# Antibody substitutions against ribosomal protein L7Ae

The target was ribosomal protein L7Ae from Acidaminococcaceae: MSEKDVAGALGLAQKAGKISSGDLGVKDALSGGKAKLLVIAADASPNTVKELKFLAEKASVPVISCMKRTELGLCIGKAPRAAVAVMDNGFAGLIMKKWNM

The starting antibody Fv, numbered sequentially along each chain, was: VH: QVQLQESGPGLVKPSETLSLTCTVSGYSSSSGPGLGWIRQPPGKGLEWIGSINYLGVTAYNPSLKTRVTISVDTSKNQFSLKLSSVTAADTAVYYCARRGRVYSGESRILYNLRGIWGQGTMVTVSS VL: QSALTQPPSASGSPGQSVTISCTGTSSEYYWWNEYSWYQQHPGKAPKLMIYEDENRPSGVPDRFSGSKSGNTASLTVSGLQAEDEADYYCSSSPFFFVLVFGGGTKLTVL

Predicted structure:
């Protein structure tokens, strides 16, 4: 697993307009069927992890853990983020491959 | 309701490729969370080989990663396992198993489908 | 290789309770780990007994219970019966499609 490679791919997905972030953005992407991958920061709180894993499982969306909240926000040019939703199958596949390396 | 069936040759020669298929019935693979392959050498414990999701993205056990390929044919609800360059150490019972939940609107019951395993198929690697 | 440690064996008399432990590697973010337990009789496929730390699938008796404290999961079998004699495996799936198994525990009913 290489966090630097995942961060790079998330940055590309953000530039392509394929990232949703922030509490409402992530939850809307999951419930609306737009999320293809959920990335949750490793240091997200227990309640956040439990809630988001539940929502992602309900939506049949894969979940990975990568980076701390500060790094996850930084790689998409944002303030610290507990989670981001990837809304494109191509980017989701790329990110999961880099994460699984 | 969901049923999994492994199929493939029971005997494979050393250095060849082990090839198995898991057929899923009672649930569409295009709408499900995916499938895992697990093996168990005789008298030994369970070993995860790898998994594949509905996007075709795979994750593999690092000890097997260079030799394993898992794929899906969603039109046939079939998952395939290929393990190359086999040796006697690859002799095992091979299982496919399903992961995921089904959300029921009224009851809100979540079912962990990872409790659904095939019956297993023995593969022996021998000259 | 498994990163989950189980005792290789456990035993109890009929009617008693036995607890089998499953310990993952220490982690600052231990709450990510979700544990499952499988029962396997000789010659049979594993059967899911507990998922998501503490939930029983339909058809599993309530004398099987699961719990988690930190990075240690426990399976408790109360009211021990002869048919409970089997191998028990824990598994952890910290992320969607990554799976780790413990080495297994042989439960003997005395």
């Amino acid at each position: 697993m290489s966090e630097k490679d995942v961060a790079g791919a998330l940055g590309l997905a953000q530039k392509a307009g394929k990232i949703s972030s922030g509490d409402l953005g992530v939850k809307d992407a999951l419930s609306g069927g737009k999320a293809k991958l959920l990335v949750i920061a490793a240091d997200a709180s227990p309640n956040t992890v439990k809630e988001l894993k539940f929502l992602a499982e309900k939506a049949s969306v894969p979940v990975i853990s990568c980076m701390k909240r500060t790094e996850l926000g930084l790689c998409i040019g944002k303030a610290p983020r507990a989670a981001v939703a990837v809304m494109d199958n191509g980017f989701a596949g790329l990110i999961m491959k880099k994460w699984n390396m | 309701q969901v049923q999994l069936q492994e199929s493939g040759p029971g005997l494979v020669k050393p250095s060849e490729t082990l090839s198995l298929t898991c057929t899923v019935s009672g649930y569409s693979s295009s709408s499900g969370p995916g499938l895992g392959w697990i093996r168990q050498p005789p008298g030994k414990g369970l070993e995860w080989i790898g998994s594949i999701n509905y996007l075709g993205v795979t994750a593999y056990n690092p000890s097997l990663k260079t030799r394993v390929t898992i794929s899906v044919d969603t039109s046939k609800n079939q998952f395939s396992l290929k393990l190359s360059s086999v040796t006697a150490a690859d002799t095992a019972v091979y299982y496919c198993a399903r992961r995921g939940r089904v959300y029921s609107g009224e009851s809100r019951i979540l079912y962990n489908l990872r409790g659904i395993w095939g019956q297993g198929t023995m593969v022996t690697v021998s000259s | 290789q498994s990163a989950l440690t189980q005792p290789p064996s456990a035993s109890g008399s009929p009617g008693q309770s036995v607890t089998i432990s499953c310990t993952g590697t220490s982690s600052e973010y231990y709450w990510w780990n979700e544990y499952s337990w499988y029962q396997q009789h000789p010659g049979k496929a594993p059967k899911l007994m507990i998922y998501e730390d503490e939930n029983r699938p339909s058809g599993v008796p309530d004398r099987f219970s699961g719990s988690k404290s930190g990075n240690t999961a426990s399976l408790t079998v109360s009211g021990l019966q002869a048919e409970d004699e089997a191998d028990y495996y824990c598994s952890s799936s910290p992320f969607f499609f990554v799976l780790v198994f413990g080495g297994g525990t042989k439960l003997t009913v005395l």

All structures and binding effects described here were predicted by computation, not measured.

## Contacts around target Asp43 and Glu57

Trial 1 changed heavy Ala59 to Leu and light Tyr29 to Asn in the starting design, the first template. The alanine grazed target Asn100, and the tyrosine lay against target Ala42 and Asp43. The variant ranked far worse and had no reliable pose. Losing the ring's broad surface may have mattered, though the larger leucine could also have interfered.

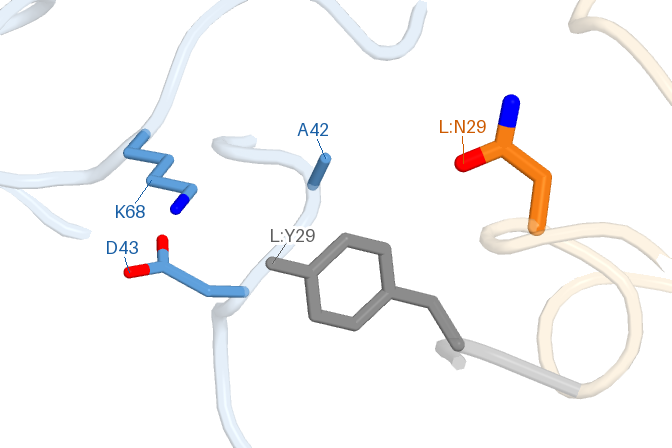
Light Tyr29 to Asn, overlaid on the template's pose near target Ala42, Asp43 and Lys68, with the old side chain gray, the new orange and target residues blue. Only one of the repeated predictions is pictured each time, with dashes for its possible hydrogen bonds; the discussion ignores those that don't recur across predictions.

Trial 2 combined heavy Tyr54 to Trp with heavy Arg101 to Tyr. Tyr54 brushed target Lys36, Ser60 and Pro62, while Arg101 formed a salt bridge with target Glu57. Computed binding fell sharply, and the antibody could not be placed with confidence. Either the added bulk or the removed charge could have contributed.

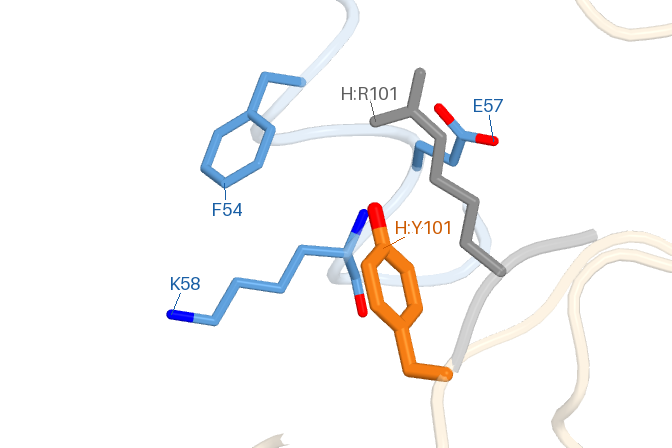
Heavy Arg101 to Tyr beside target Phe54, Glu57 and Lys58.

## The light loops and the target strand at Val63 to Ser65

In trial 3, light Phe95 went to Gln and light Phe97 to Trp. The former rested on target Ser65 and Trp99, and the latter only skimmed target Pro62 and Met96. The modelled interface held about level, and the template stayed. Gln95 made no lasting contact, but Trp97 packed against Pro62 and Met96, and light Trp32 added packing on target Ala42. These gains plausibly offset the loss.

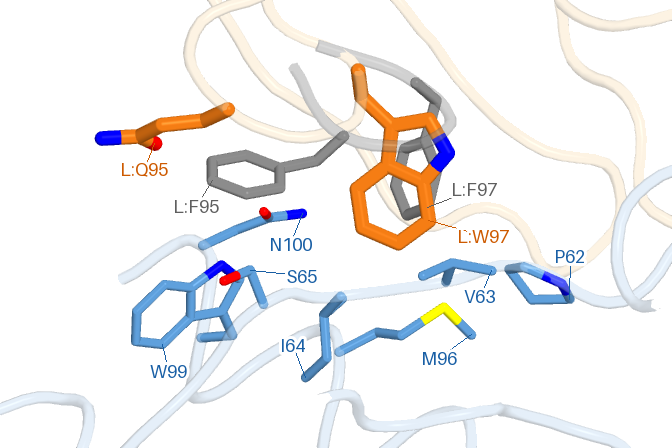
Light Phe95 to Gln and Phe97 to Trp near target Pro62, Ser65, Met96 and Trp99.

Trial 4 changed heavy Leu110 to Arg, where there was no steady target contact, and light Phe96 to Ser, where the ring leaned on target Pro62. This pair ranked about the same and was not kept. Arg110 also stayed clear of the target. Ser96 still touched Pro62 and hydrogen-bonded to the backbone of target Val63, suggesting that a small polar residue could stand in for the ring.

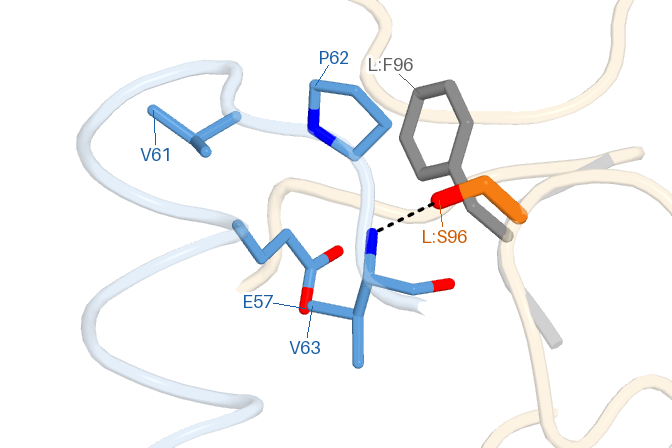
Light Phe96 to Ser beside target Val61, Pro62 and Val63.

Heavy Val57 to Pro and light Phe95 to Trp made up trial 5. The valine contacted target Met96, and the phenylalanine target Ser65 and Trp99. The result was expected to be a weaker binder, with an uncertain pose. Proline restricts the backbone and tryptophan needs more room, so either might have disturbed the fit.

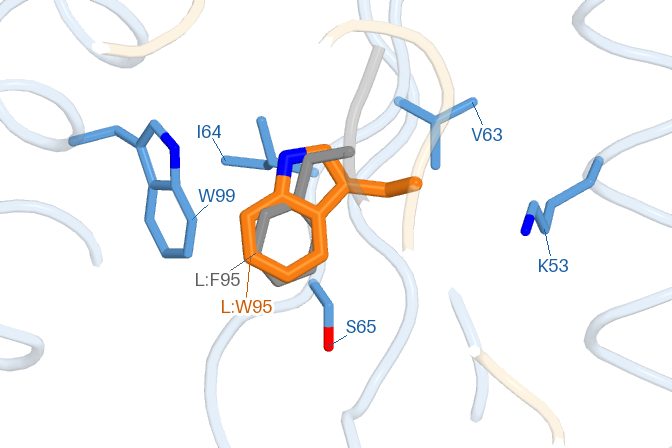
Light Phe95 to Trp near target Ile64, Ser65 and Trp99.

Trial 6 took light Trp32 to Tyr and light Pro94 to Lys. Trp32 packed among target Ile40, Val49, Lys53 and Ser65, hydrogen-bonding to the backbone of target Ala42 and, through its own backbone, to Lys53. Pro94 just reached Lys53. The modelled interface deteriorated severely, leaving no dependable pose. Tyrosine probably could not reproduce the indole's shape and hydrogen bond, and the new lysine may have repelled Lys53.

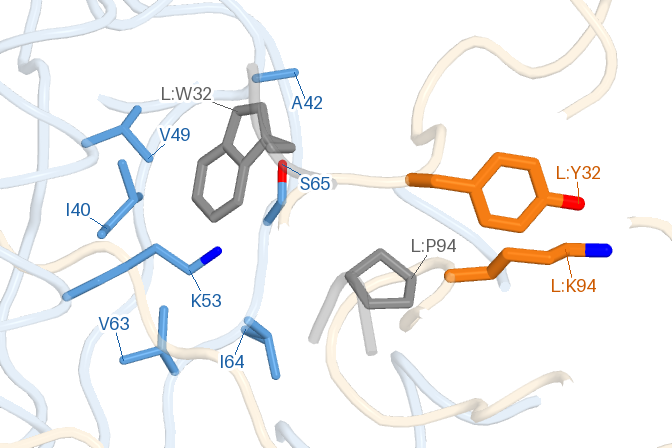
Light Trp32 to Tyr and Pro94 to Lys, overlaid on the template's pose near target Ile40, Ala42, Val49 and Lys53.

## The heavy loops facing target Glu57 and Met96

Trial 7 changed heavy Gly100 to Asn and heavy Arg101 to Ile, replacing a glancing contact and a salt bridge, both with target Glu57. Computed binding went down, and no pose was convincing. The loop may have needed glycine's flexibility, or the short, branched isoleucine may have offered too little in exchange for arginine.

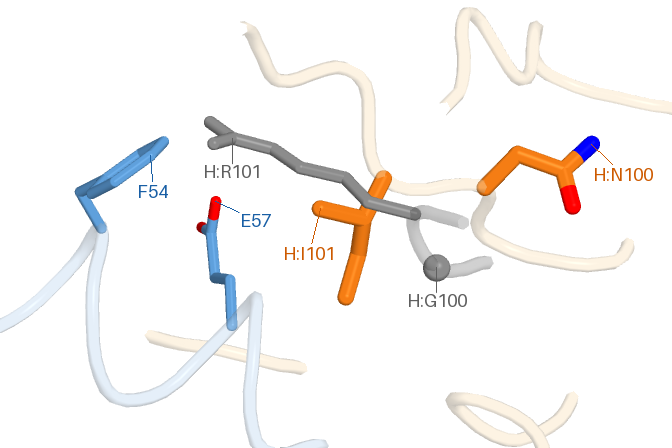
Heavy Gly100 to Asn and Arg101 to Ile beside target Phe54 and Glu57.

Trial 8 changed heavy Ser31 to Arg and heavy Val57 to Phe. The serine lightly touched target Ser60, and the valine lay on target Met96. The variant ranked far better and became the template. Phe57 spread across target Pro62, Ala92, Gly93 and Met96, while the backbone of Arg31 hydrogen-bonded to Ser60. Light Phe95 gained target Ile64, and light Pro94 a backbone bond to target Lys53, which lost its salt bridge with light Glu34. Covering more nonpolar surface likely helped, although neither substitution was tested alone.

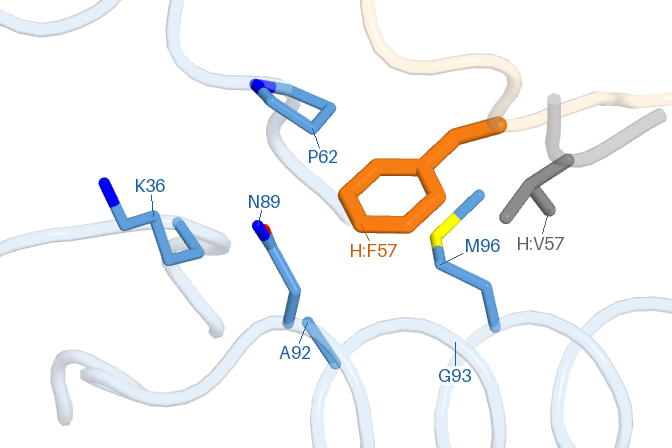
Heavy Val57 to Phe among target Pro62, Ala92, Gly93 and Met96.

Trial 9 paired heavy Tyr60 to Thr with light Trp32 to Met. Tyr60 was at the fringe of target Asn100, whereas Trp32 sat among target Ile40, Val49, Lys53, Val63 and Ser65. This design was expected to be a much weaker binder, and its placement was unreliable. Methionine is hydrophobic but has neither a flat ring nor a donor for the backbone of target Ala42, which may explain the loss.

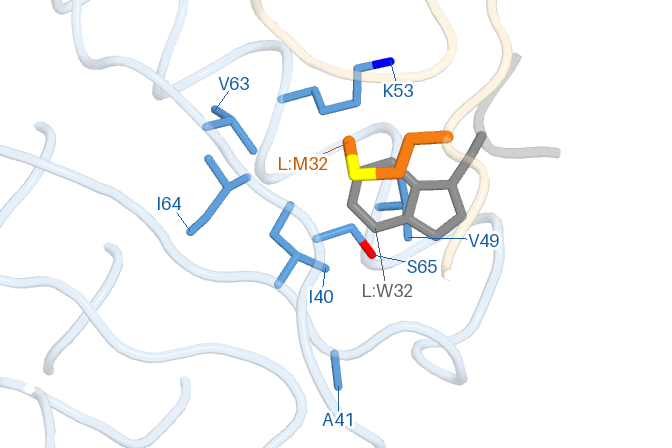
Light Trp32 to Met near target Ile40, Val49, Lys53 and Ser65.

In trial 10, heavy Phe57 went to Ile and light Phe95 to Arg. Phe57 covered the target patch from Pro62 to Met96, and Phe95 lay along target Val63, Ile64, Ser65 and Trp99. The modelled interface deteriorated. Ile57 retained only Met96 and Arg95 only Trp99. The salt bridge from light Glu34 to target Lys53 returned, but apparently did not make up for the lost packing and backbone hydrogen bonds.

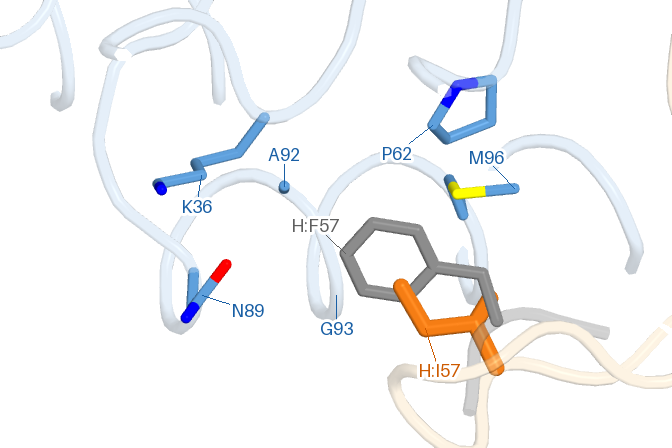
Heavy Phe57 to Ile near target Pro62, Ala92, Gly93 and Met96.

## Light CDR1 and the target loop at Ala42 to Ser45

Trial 11 introduced heavy Gly105 to Asp and light Trp31 to Asp. The glycine grazed target Lys58. The tryptophan rested on target Pro46 and Val49 and donated a hydrogen bond to the backbone of target Ala44. Computed binding dropped steeply, with no trustworthy pose. A small carboxylate would be a poor match for both a nonpolar surface and a backbone carbonyl.

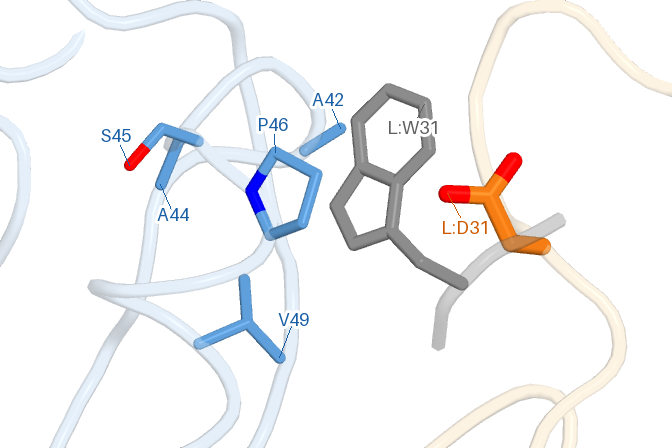
Light Trp31 to Asp, overlaid on the template's pose near target Ala44, Pro46 and Val49.

Trial 12 changed light Tyr29 to His and light Trp31 to Val, residues that together covered target Ala42 to Ala44, Pro46 and Val49. The pair ranked far worse, and the binding mode was left undefined. Although histidine preserved a ring and valine a hydrophobic character, both were probably too small to cover this surface.

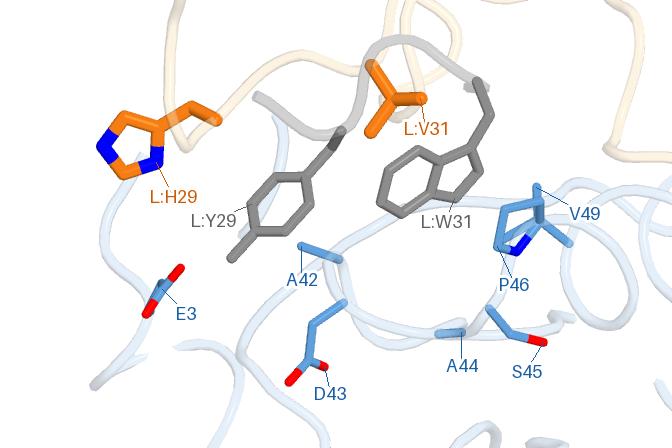
Light Tyr29 to His and Trp31 to Val, overlaid on the template's pose near target Ala42, Asp43, Pro46 and Val49.

Trial 13 took heavy Gly105 to Trp, at the edge of target Lys58, and light Tyr29 to Leu, against target Ala42 and Asp43. A much weaker binder was expected, again without a reliable pose. Asn, His and Leu at light 29 had all accompanied large losses, pointing to a preference for tyrosine, though each came with another substitution.

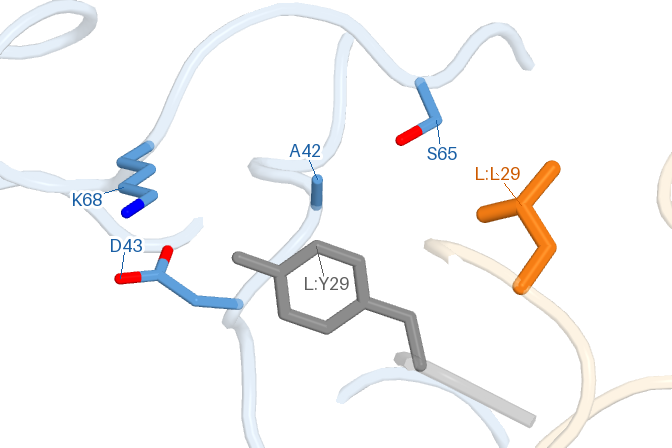
Light Tyr29 to Leu, overlaid on the template's pose near target Ala42 and Asp43.

## The target surface from Glu57 to Val63

Trial 14 changed heavy Gly34 to Phe and heavy Leu55 to Asn. The glycine had no steady target contact, and the leucine only brushed target Asn89. Computed binding went up, and this design became the template. Phe34 reached target Pro62, Asn55 stayed marginal, and heavy Arg31 lost its bond to target Ser60. Stacking a ring against proline seemed the likelier source of the gain.

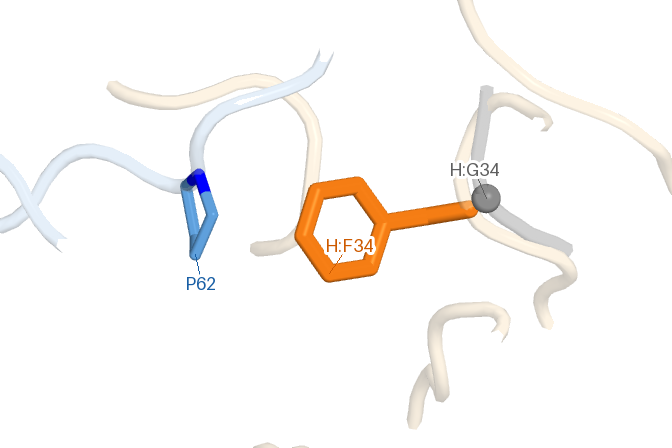
Heavy Gly34 to Phe beside target Pro62.

In trial 15, light Phe95 went to Trp and light Phe96 to Arg. Phe95 lay on target Val63 to Ser65 and Trp99, and Phe96 now leaned on target Glu57. The modelled interface deteriorated greatly, and no clear pose emerged. As in trial 5, tryptophan may have been too bulky at light 95, though the arginine could have shared responsibility.

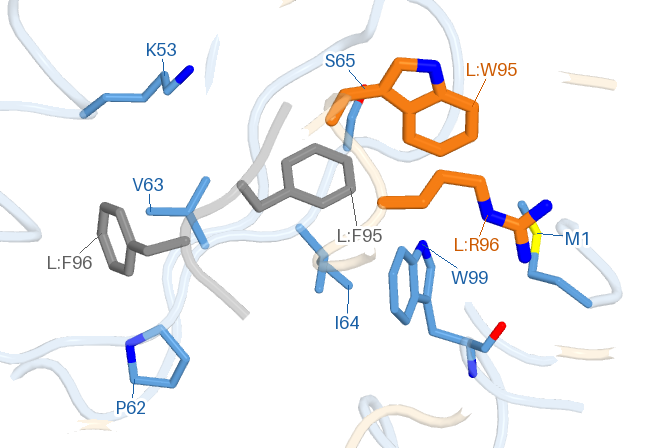
Light Phe95 to Trp and Phe96 to Arg, overlaid on the template's pose near target Pro62, Val63, Ser65 and Trp99.

Trial 16 combined heavy Thr58 to His with light Phe96 to Asn. The threonine skimmed target Met96 and Asn100, and the phenylalanine touched target Glu57. Computed binding was essentially unchanged, so the template stayed. His58 made no steady contact, while Asn96 packed on target Pro62 and Val63 and hydrogen-bonded to the backbone of target Val61 and Val63. Losses elsewhere, including heavy Phe57's contact with target Ala92, may have cancelled that gain.

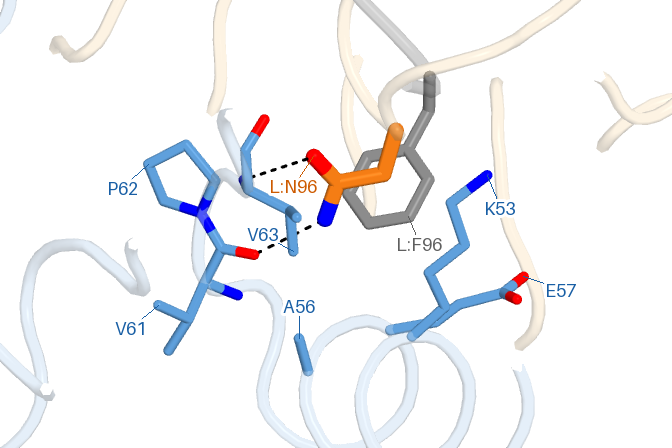
Light Phe96 to Asn near target Glu57, Val61, Pro62 and Val63.

Trial 17 changed heavy Phe57 to Leu and heavy Arg101 to Tyr. Phe57 contacted target Pro62, Ala92 and Gly93, and Arg101 held target Glu57 by a salt bridge and a backbone hydrogen bond. The variant ranked better and became the template. Leu57 kept Pro62 and Ala92, which isoleucine had not. Tyr101 lay across target Phe54, Glu57 and Lys58, as heavy Tyr103 left the first two. Heavy Phe34 gained target Ser60 and Val61, and heavy Asn53 gained Pro62.

Broader packing probably helped, while heavy Arg99 and Arg114 supplied charge partners for Glu57. The same Tyr101 had appeared in trial 2, so that loss may have reflected heavy Trp54 or the earlier template.

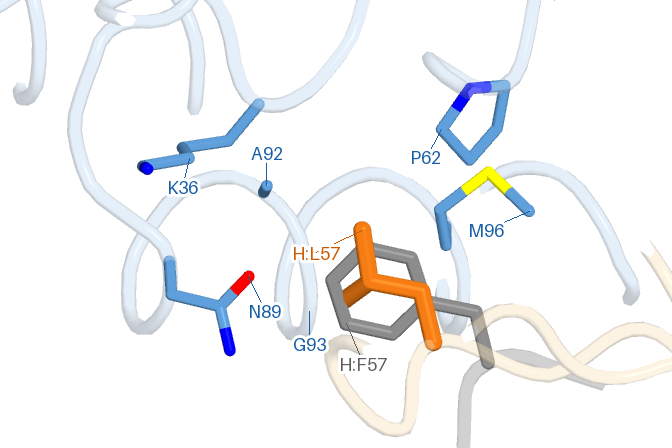
Heavy Phe57 to Leu near target Pro62, Ala92, Gly93 and Met96.

Trial 18 changed heavy Gly32 to Arg and light Tyr30 to Gly. The glycine's backbone hydrogen-bonded to target Ser60, and the tyrosine had no steady target contact. Computed binding went far down. Arg32 kept the backbone bond, but heavy Phe34 lost target Val61 and heavy Arg99 lost its salt bridge to target Glu57. Light Glu34 and Glu52 ended up close to Glu57, suggesting that a rearrangement had traded attraction for repulsion.

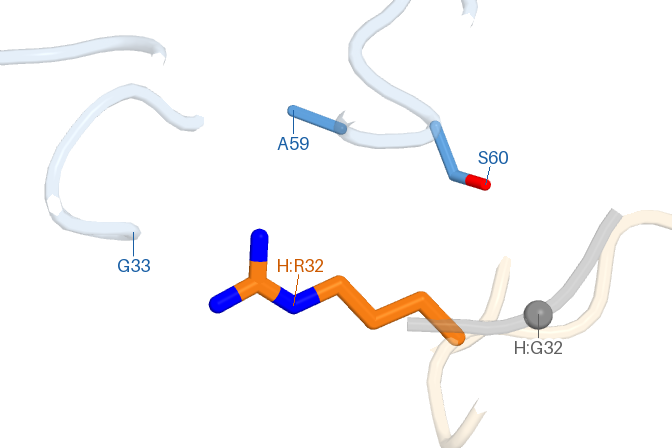
Heavy Gly32 to Arg beside target Gly33, Ala59 and Ser60.

## What the target wants from a binder

The best design came from trial 17 and ranked far better than the start, with a confidently predicted interface. It carried heavy Ser31 to Arg, Gly34 to Phe, Leu55 to Asn, Val57 to Leu and Arg101 to Tyr, with the light chain unchanged.

Its sequence was: VH: QVQLQESGPGLVKPSETLSLTCTVSGYSSSRGPFLGWIRQPPGKGLEWIGSINYNGLTAYNPSLKTRVTISVDTSKNQFSLKLSSVTAADTAVYYCARRGYVYSGESRILYNLRGIWGQGTMVTVSS VL: QSALTQPPSASGSPGQSVTISCTGTSSEYYWWNEYSWYQQHPGKAPKLMIYEDENRPSGVPDRFSGSKSGNTASLTVSGLQAEDEADYYCSSSPFFFVLVFGGGTKLTVL

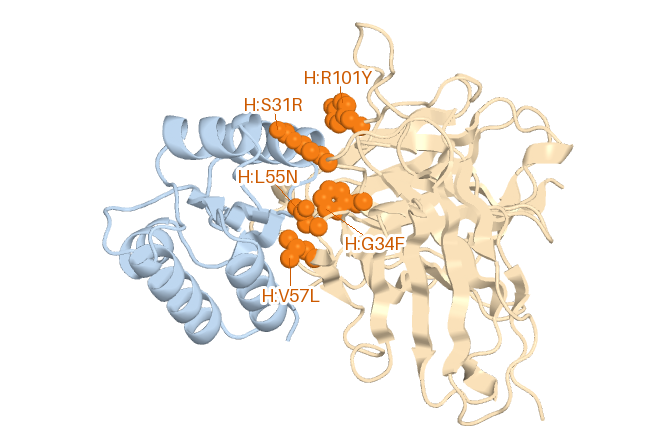
The final complex, with the target pale blue, the binder pale orange and side chains that differ from the start as orange spheres.

The predictions favored large aromatics in light CDR1: Tyr29 against target Ala42 and Asp43, Trp31 on target Pro46 and Val49, and Trp32 reaching target Ile40, Lys53 and Val63. Both tryptophans also hydrogen-bonded to the target backbone. Light Phe95 suited target Val63 to Ser65 and Trp99, while light 96 tolerated Ser or Asn bonding to exposed backbone.

On the heavy chain, they favored Phe34 on target Pro62 and a hydrophobic residue at 57, Phe or Leu, able to reach both Pro62 and target Ala92. Target Glu57 was best served by heavy Tyr101 packing over it, with arginines nearby to balance its charge.

The predictions argued against shrinking those light CDR1 aromatics, placing Trp or Arg at light 95, using Pro or Ile at heavy 57, or bringing acidic side chains toward target Glu57. Because every trial paired substitutions, these preferences remained inferences from combinations.